Q: The target is an SCP domain-containing protein from Streptosporangiaceae.

Target sequence: MTGTRPALPNATTPEFQAEALAEANAYRAKHHAPPLVMDPELNAYALERASSRSEQEKLAAGHTGLRAQTGENIFWGGDAEALPGSRAVKKWYDEIAAYDFAAAQFSPGAGHFTQLVWKASTKVGIARVAGQPGEYFETYIVFVFEERGNMQGAFADNVLPA

Starting minibinder: SLKEKVLKELEEILEEKIKEALELLKEAKPEDVNEIILIINDMYDALDYYSEKLKFAGEPDESLEEFKKDMDELFKEIIEIMSQ

Predicted complex (target, then binder):
Amino acid sequence: MTGTRPALPNATTPEFQAEALAEANAYRAKHHAPPLVMDPELNAYALERASSRSEQEKLAAGHTGLRAQTGENIFWGGDAEALPGSRAVKKWYDEIAAYDFAAAQFSPGAGHFTQLVWKASTKVGIARVAGQPGEYFETYIVFVFEERGNMQGAFADNVLPA
Amino acid sequence: SLKEKVLKELEEILEEKIKEALELLKEAKPEDVNEIILIINDMYDALDYYSEKLKFAGEPDESLEEFKKDMDELFKEIIEIMSQ
């Protein structure tokens, strides 16, 4: 069992979602993936995910309980106030340095990048929870993708070079 | 100390995730590779979380970067074996 604290408050706004989506779609365009479209049901699911993950101080649950048809990127960060979507998306995208395009298969340490630019993922849910449960102000940002990315055998078709 | 607490918590999570991955490897089913990928990603998420927590607290630990490189090599081999 994980999670020993109340969930952090909902910090998701339309402005946050628009900024986060635009940042993600800019990277996707570089990699020839179609833009993601937000889906209201996936937004609600992402909020449920972000909320429950924030109950787990050490991220011990990870992707446990994730719907089989969806992929998930989770971001945590500390700062004086809630972090913008661009911080999460950039951190995920920077994992491109660990991806081996020649092998075109799962590259450990690049899983957030490959999901972010996964061609077949066309829908997304975006949520943020943030607050100061103790000494540090914390932000959790979750993207939930549909179709699920990071499927072995499908990397060459879905993770295109810039 | 914060570093000692962080490293112990990280170790506990990684041990749990490694056990989960080993259970799937025992069955050697090709379709389980995608679940093992998800478990591997959980371990990188935990590593990133604790690395960022130490950096934010002003106590960065460079050894976590070396550990990440060791994980890269190990998991790359595991995925290659499962993918035949």

A: All structures and binding outcomes here are computed predictions, not measurements.

Q: Binder Lys53 touches target Trp76, binder Phe56 meets target Gly78, Asp79 and Tyr136, and binder Ser83 hydrogen-bonds to target Gln152. Does p.Lys53Tyr/p.Phe56Tyr/p.Ser83Asp strengthen or weaken the complex?

A: Neither, as predicted, so the starting design remains the reference. Tyr53 adds target Tyr136, Tyr56 bonds to target Asp79's backbone, and Asp83 keeps the hydrogen bond. Binder Ile13 loses its contacts, perhaps offsetting the gains.

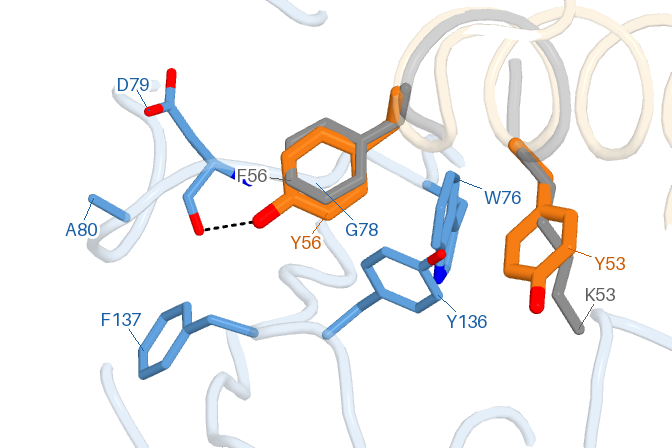
Mutations p.Lys53Tyr/p.Phe56Tyr, with old side chains gray, new ones orange, and target residues, including Trp76, Asp79 and Tyr136, blue. Throughout, dashed lines are the polar contacts of just the one model drawn; only those that persist from model to model count as bonds in the text.

Q: Binder Leu38 touches target His63, binder Tyr49 target Glu57, Lys58, Leu59 and Trp76, and binder Tyr50 target Lys58. Does the p.Leu38Phe/p.Tyr49Phe/p.Tyr50Arg variant bind more tightly than the reference?

A: No, predicted binding is about as tight, and the reference stays. Phe38 adds target Leu66, Phe49 trades target Glu57 and Lys58 for Ile74 and Phe75, and Arg50 bonds to target Lys58's backbone. Contacts seem rearranged without net benefit.

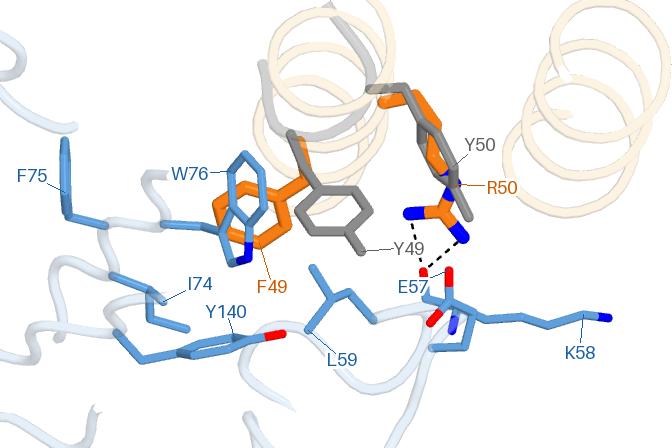
Mutations p.Tyr49Phe/p.Tyr50Arg with target Lys58, Leu59, Ile74 and Trp76.

Q: Binder Asp42 contacts target Gly62 and His63, while binder Tyr49 and Tyr50 share target Lys58. How does p.Asp42Ser/p.Tyr49Arg/p.Tyr50Trp alter recognition?

A: Modelled recognition is essentially unchanged, so none is kept. Ser42 retains only target Gly62, and Trp50 adds target Met1. Arg49 forms a salt bridge with target Glu138 but approaches target Arg5, so attraction and repulsion may cancel.

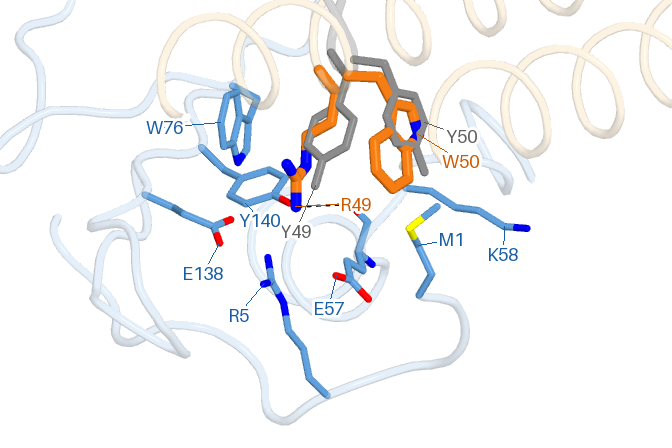
Mutations p.Tyr49Arg/p.Tyr50Trp with target Met1, Arg5, Lys58 and Glu138.

Q: Binder Leu10 has no stable target contact, Leu38 meets target His63, and binder Tyr49 lies against target Glu57 to Leu59 and Trp76. True or false: p.Leu10Ile/p.Leu38Arg/p.Tyr49Phe would boost affinity.

A: True, predicted affinity rises, and this becomes the reference. Ile10 makes no lasting contact, and Phe49 keeps the packing without tyrosine's hydrogen bond. Arg38 lies against target His63, Leu66 and Arg148 and bonds to target Thr70's backbone. Its reach and polar tip may outweigh repulsion from that arginine, though no variant isolates it.

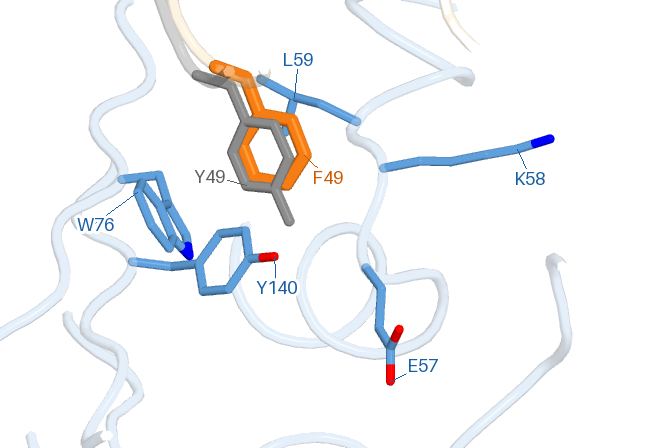
Mutation p.Tyr49Phe with target Glu57, Lys58, Leu59 and Trp76.

Q: Binder Lys5 and Leu22, in helix 1, lack regular target partners, and binder Phe75 grazes target Pro108. Does p.Lys5Glu/p.Leu22Val/p.Phe75Leu strengthen or weaken the complex?

A: It weakens the predicted complex and is dropped. Leu75 rests against target Pro108, while the other two still lack partners. The contacts don't explain the decline.

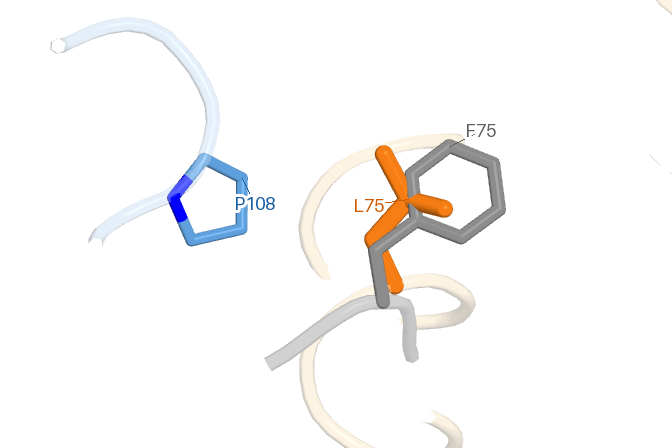
Mutation p.Phe75Leu with target Pro108.

Q: Binder Lys5, loop residue Gly58 and helix 3's Asp70 have no persistent target contacts. Does p.Lys5Glu/p.Gly58Lys/p.Asp70Val bind more tightly than the reference?

A: No, less tightly by prediction, so the reference holds. No new side chain engages, and binder Phe49 loses target Glu57. Both weakened variants share p.Lys5Glu, making it a suspect, though an unproven one.

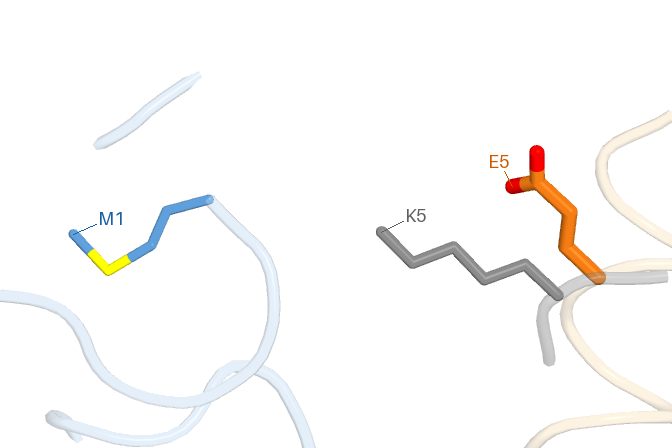
Mutation p.Lys5Glu with target Met1.

Q: Binder Phe56 touches target Gly78, Asp79 and Tyr136, and binder Ile79 touches target Phe106 and Gln152. How does p.Phe56Ile/p.Ile79Tyr alter recognition?

A: Predicted recognition worsens, and neither is kept. Ile56 swaps target Asp79 for Trp76, Tyr79 adds target Gln105, and binder Ser83 loses target Gln152. A bulky ring may displace Ser83, one helical turn away, or losing the flat ring at 56 may matter.

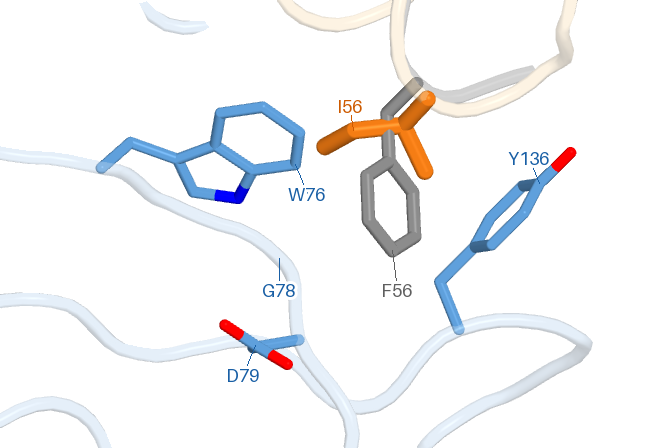
Mutation p.Phe56Ile with target Trp76, Gly78, Asp79 and Tyr136.

Q: Binder Leu22 and loop residue Lys29 don't consistently reach the target. True or false: p.Leu22Val/p.Lys29Arg would boost affinity.

A: False; computed affinity stays about level, and the reference stands. Neither replacement engages. Binder Glu35 loses its salt bridge to target Arg148, suggesting that pairing is dispensable.

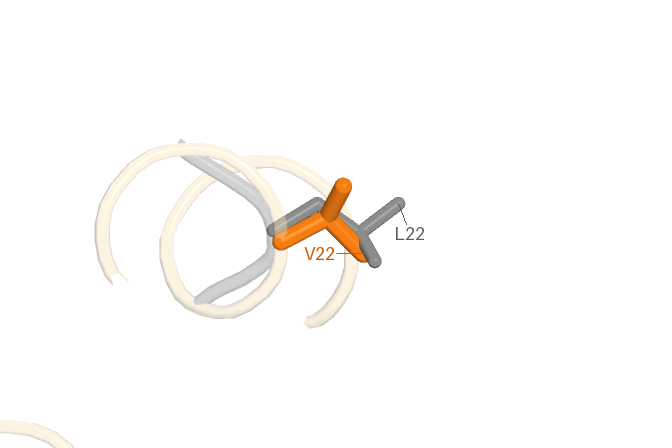
Mutation p.Leu22Val, with no target residue near enough to draw.

Q: Binder Tyr50 leans on target Lys58, and binder Ile79 on target Phe106 and Gln152. Does p.Tyr50Trp/p.Ile79Trp strengthen or weaken the complex?

A: It greatly weakens the modelled complex and is discarded. Trp50 keeps its partner and Trp79 adds target Gln105, but binder Ser83 again loses target Gln152, and binder Lys76 loses target Pro108. Since Trp50 is tolerated in an earlier combination, bulk at 79 is the likelier cause.

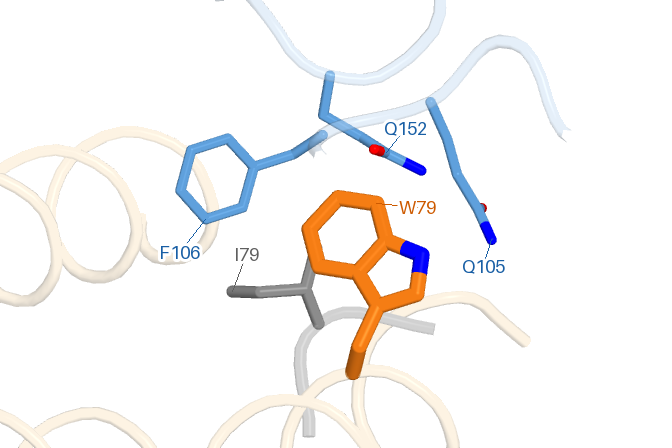
Mutation p.Ile79Trp with target Gln105, Phe106 and Gln152.

Q: Binder Glu35 pairs with target Arg148, and binder Lys53 touches target Trp76. Does p.Glu35Asp/p.Lys53Glu bind more tightly than the reference?

A: No, it is expected to bind about as tightly, and isn't retained. The shorter Asp35 only brushes target Arg148. Glu53 keeps target Trp76 and hydrogen-bonds to target Tyr136, possibly compensating.

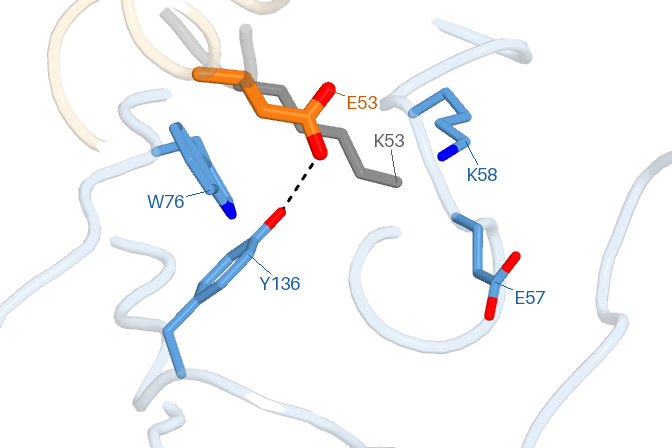
Mutation p.Lys53Glu with target Trp76 and Tyr136.

Q: Binder loop residues Gly58 and Glu59 have no stable target partners. How does p.Gly58Lys/p.Glu59Asp alter recognition?

A: Predicted recognition improves, making this the reference. Binder Lys58 forms a salt bridge with target Glu135, while Asp59 stays unengaged. The pose shifts, bringing binder Leu22 onto target Pro108 and binder Leu25 onto target Phe106. Charge pairing and hydrophobic packing plausibly help, but p.Gly58Lys also appears, without that bridge, in a weakened variant, so context seems to matter.

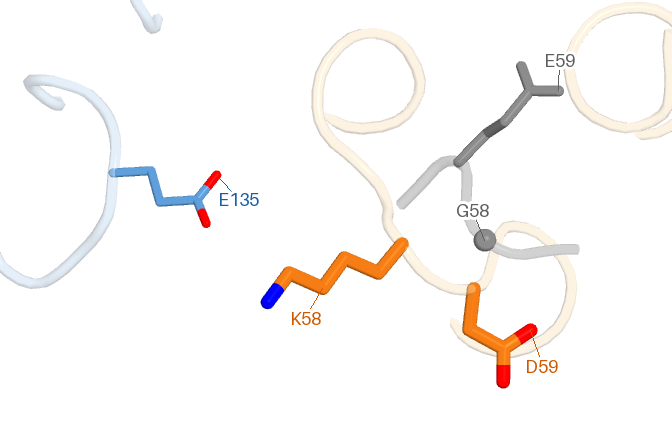
Mutations p.Gly58Lys/p.Glu59Asp with target Glu135, the old binder overlaid on the new pose.

Q: Binder Asp45 now touches target Leu59 and Ala60 and hydrogen-bonds to target His112. Binder Leu74 and Glu77 skim the target loop around Gly62. True or false: p.Asp45Ser/p.Leu74Met/p.Glu77Lys would boost affinity.

A: False; predicted affinity stays roughly level, leaving the reference in place. Ser45 keeps the hydrogen bond and meets target Ile74, Met74 covers target Ala60 to Gly62, and Lys77 bonds to target Thr64. A small polar group may suffice at 45.

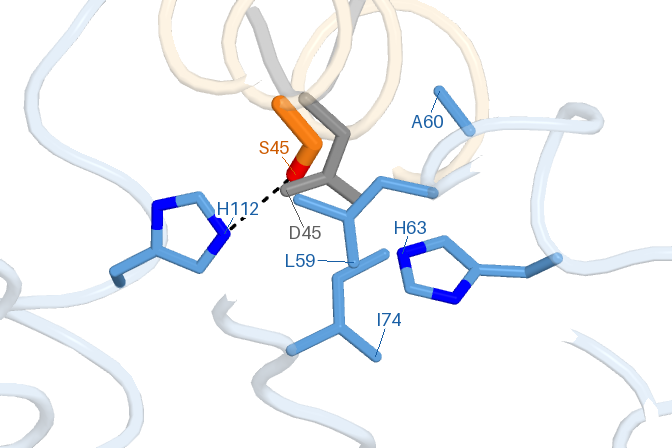
Mutation p.Asp45Ser with target Leu59, Ala60, Ile74 and His112.

Q: Binder Leu22 rests on target Pro108, and binder Glu77 grazes target Gly62 and Thr64. Does p.Leu22Asn/p.Glu77Asp strengthen or weaken the complex?

A: Neither, in the prediction, so the reference continues. Polar Asn22 scarcely reaches target Phe106 and Pro108, while Asp77 hydrogen-bonds to target His63, perhaps balancing the lost packing.

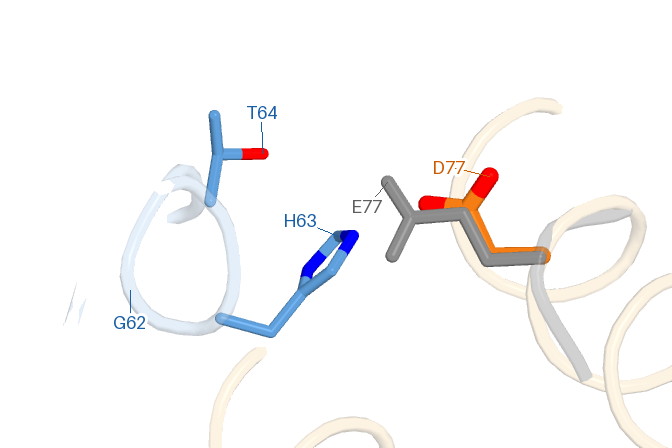
Mutation p.Glu77Asp with target Gly62, His63 and Thr64.

Q: Binder Ile18 brushes target Pro108, while binder Asp42 and Asp45 hydrogen-bond to target His63 and His112, respectively. Does p.Ile18Val/p.Asp42Glu/p.Asp45Glu bind more tightly than the reference?

A: No, predicted binding is far weaker, and the variant is dropped. Val18 loses contact, and both glutamates bond to target His63, Glu42 through that residue's backbone. The pose shifts, and binder Leu22 and Leu25 lose their packing. With charge unchanged, the longer acids may fit poorly, though p.Ile18Val could contribute.

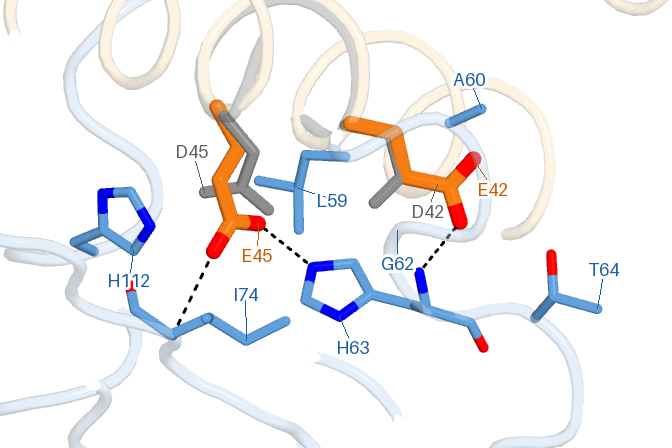
Mutations p.Asp42Glu/p.Asp45Glu with target His63, Ile74 and His112.

Q: Binder Leu22 touches target Pro108, binder Glu52 touches target Trp76, and binder Glu73 forms a salt bridge with target Lys58. How does p.Leu22Ile/p.Glu52Ala/p.Glu73Pro alter recognition?

A: Computed recognition is about the same, and none is kept. Ile22 adds target Phe106, and Ala52 still meets target Trp76. Binder positions 70 and 73 both lose salt bridges to target Lys58, which the added packing may offset.

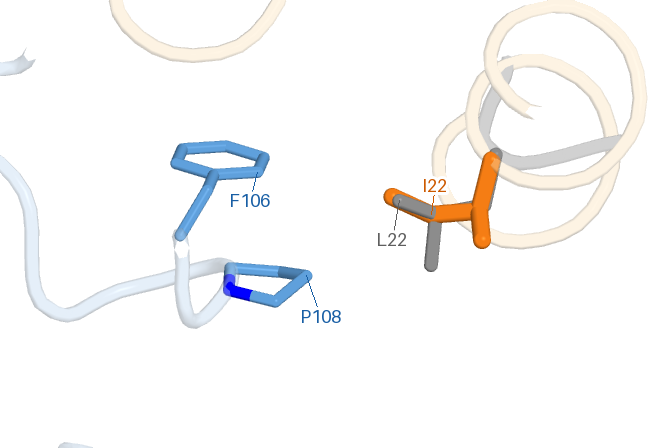
Mutation p.Leu22Ile with target Phe106 and Pro108.

Q: Which design comes out best?

A: The one carrying p.Leu10Ile/p.Leu38Arg/p.Tyr49Phe/p.Gly58Lys/p.Glu59Asp. It is predicted to bind far better than the start, with a confidently modelled interface.

Final sequence: SLKEKVLKEIEEILEEKIKEALELLKEAKPEDVNEIIRIINDMYDALDFYSEKLKFAKDPDESLEEFKKDMDELFKEIIEIMSQ

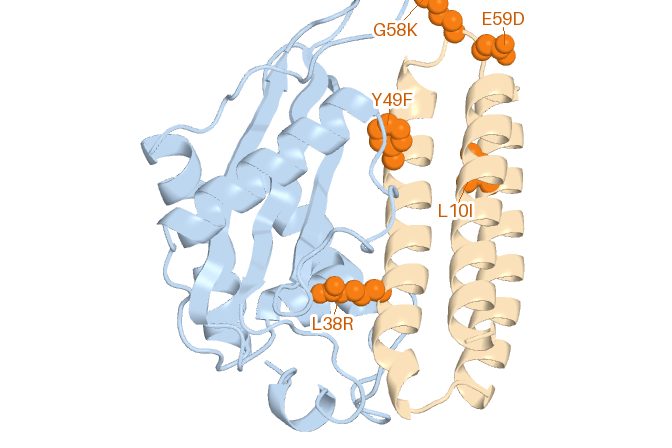
The final complex, with the target pale blue, the binder pale orange, and side chains differing from the start as orange spheres.

Q: What does this target want from a binder?

A: The predictions favor an interface carried by helix 2. Binder Asn34 and a long Arg38 hydrogen-bond to the target backbone, short polar residues at 42 and 45 face target His63 and His112, and aromatic rings at 49 and 56 flank target Trp76, although arginine is tolerated at 49. Hydrophobic binder residues at 25, 37 and 40 cover target Phe106, with binder Leu22 and Tyr44 on target Pro108. In the binder's loop, Lys58 alongside Asp59 is favored, reaching target Glu135.

The predictions argue against large aromatics at binder 79, glutamates at 42 and 45 together, and possibly glutamate at 5, though each warning comes from combined mutations.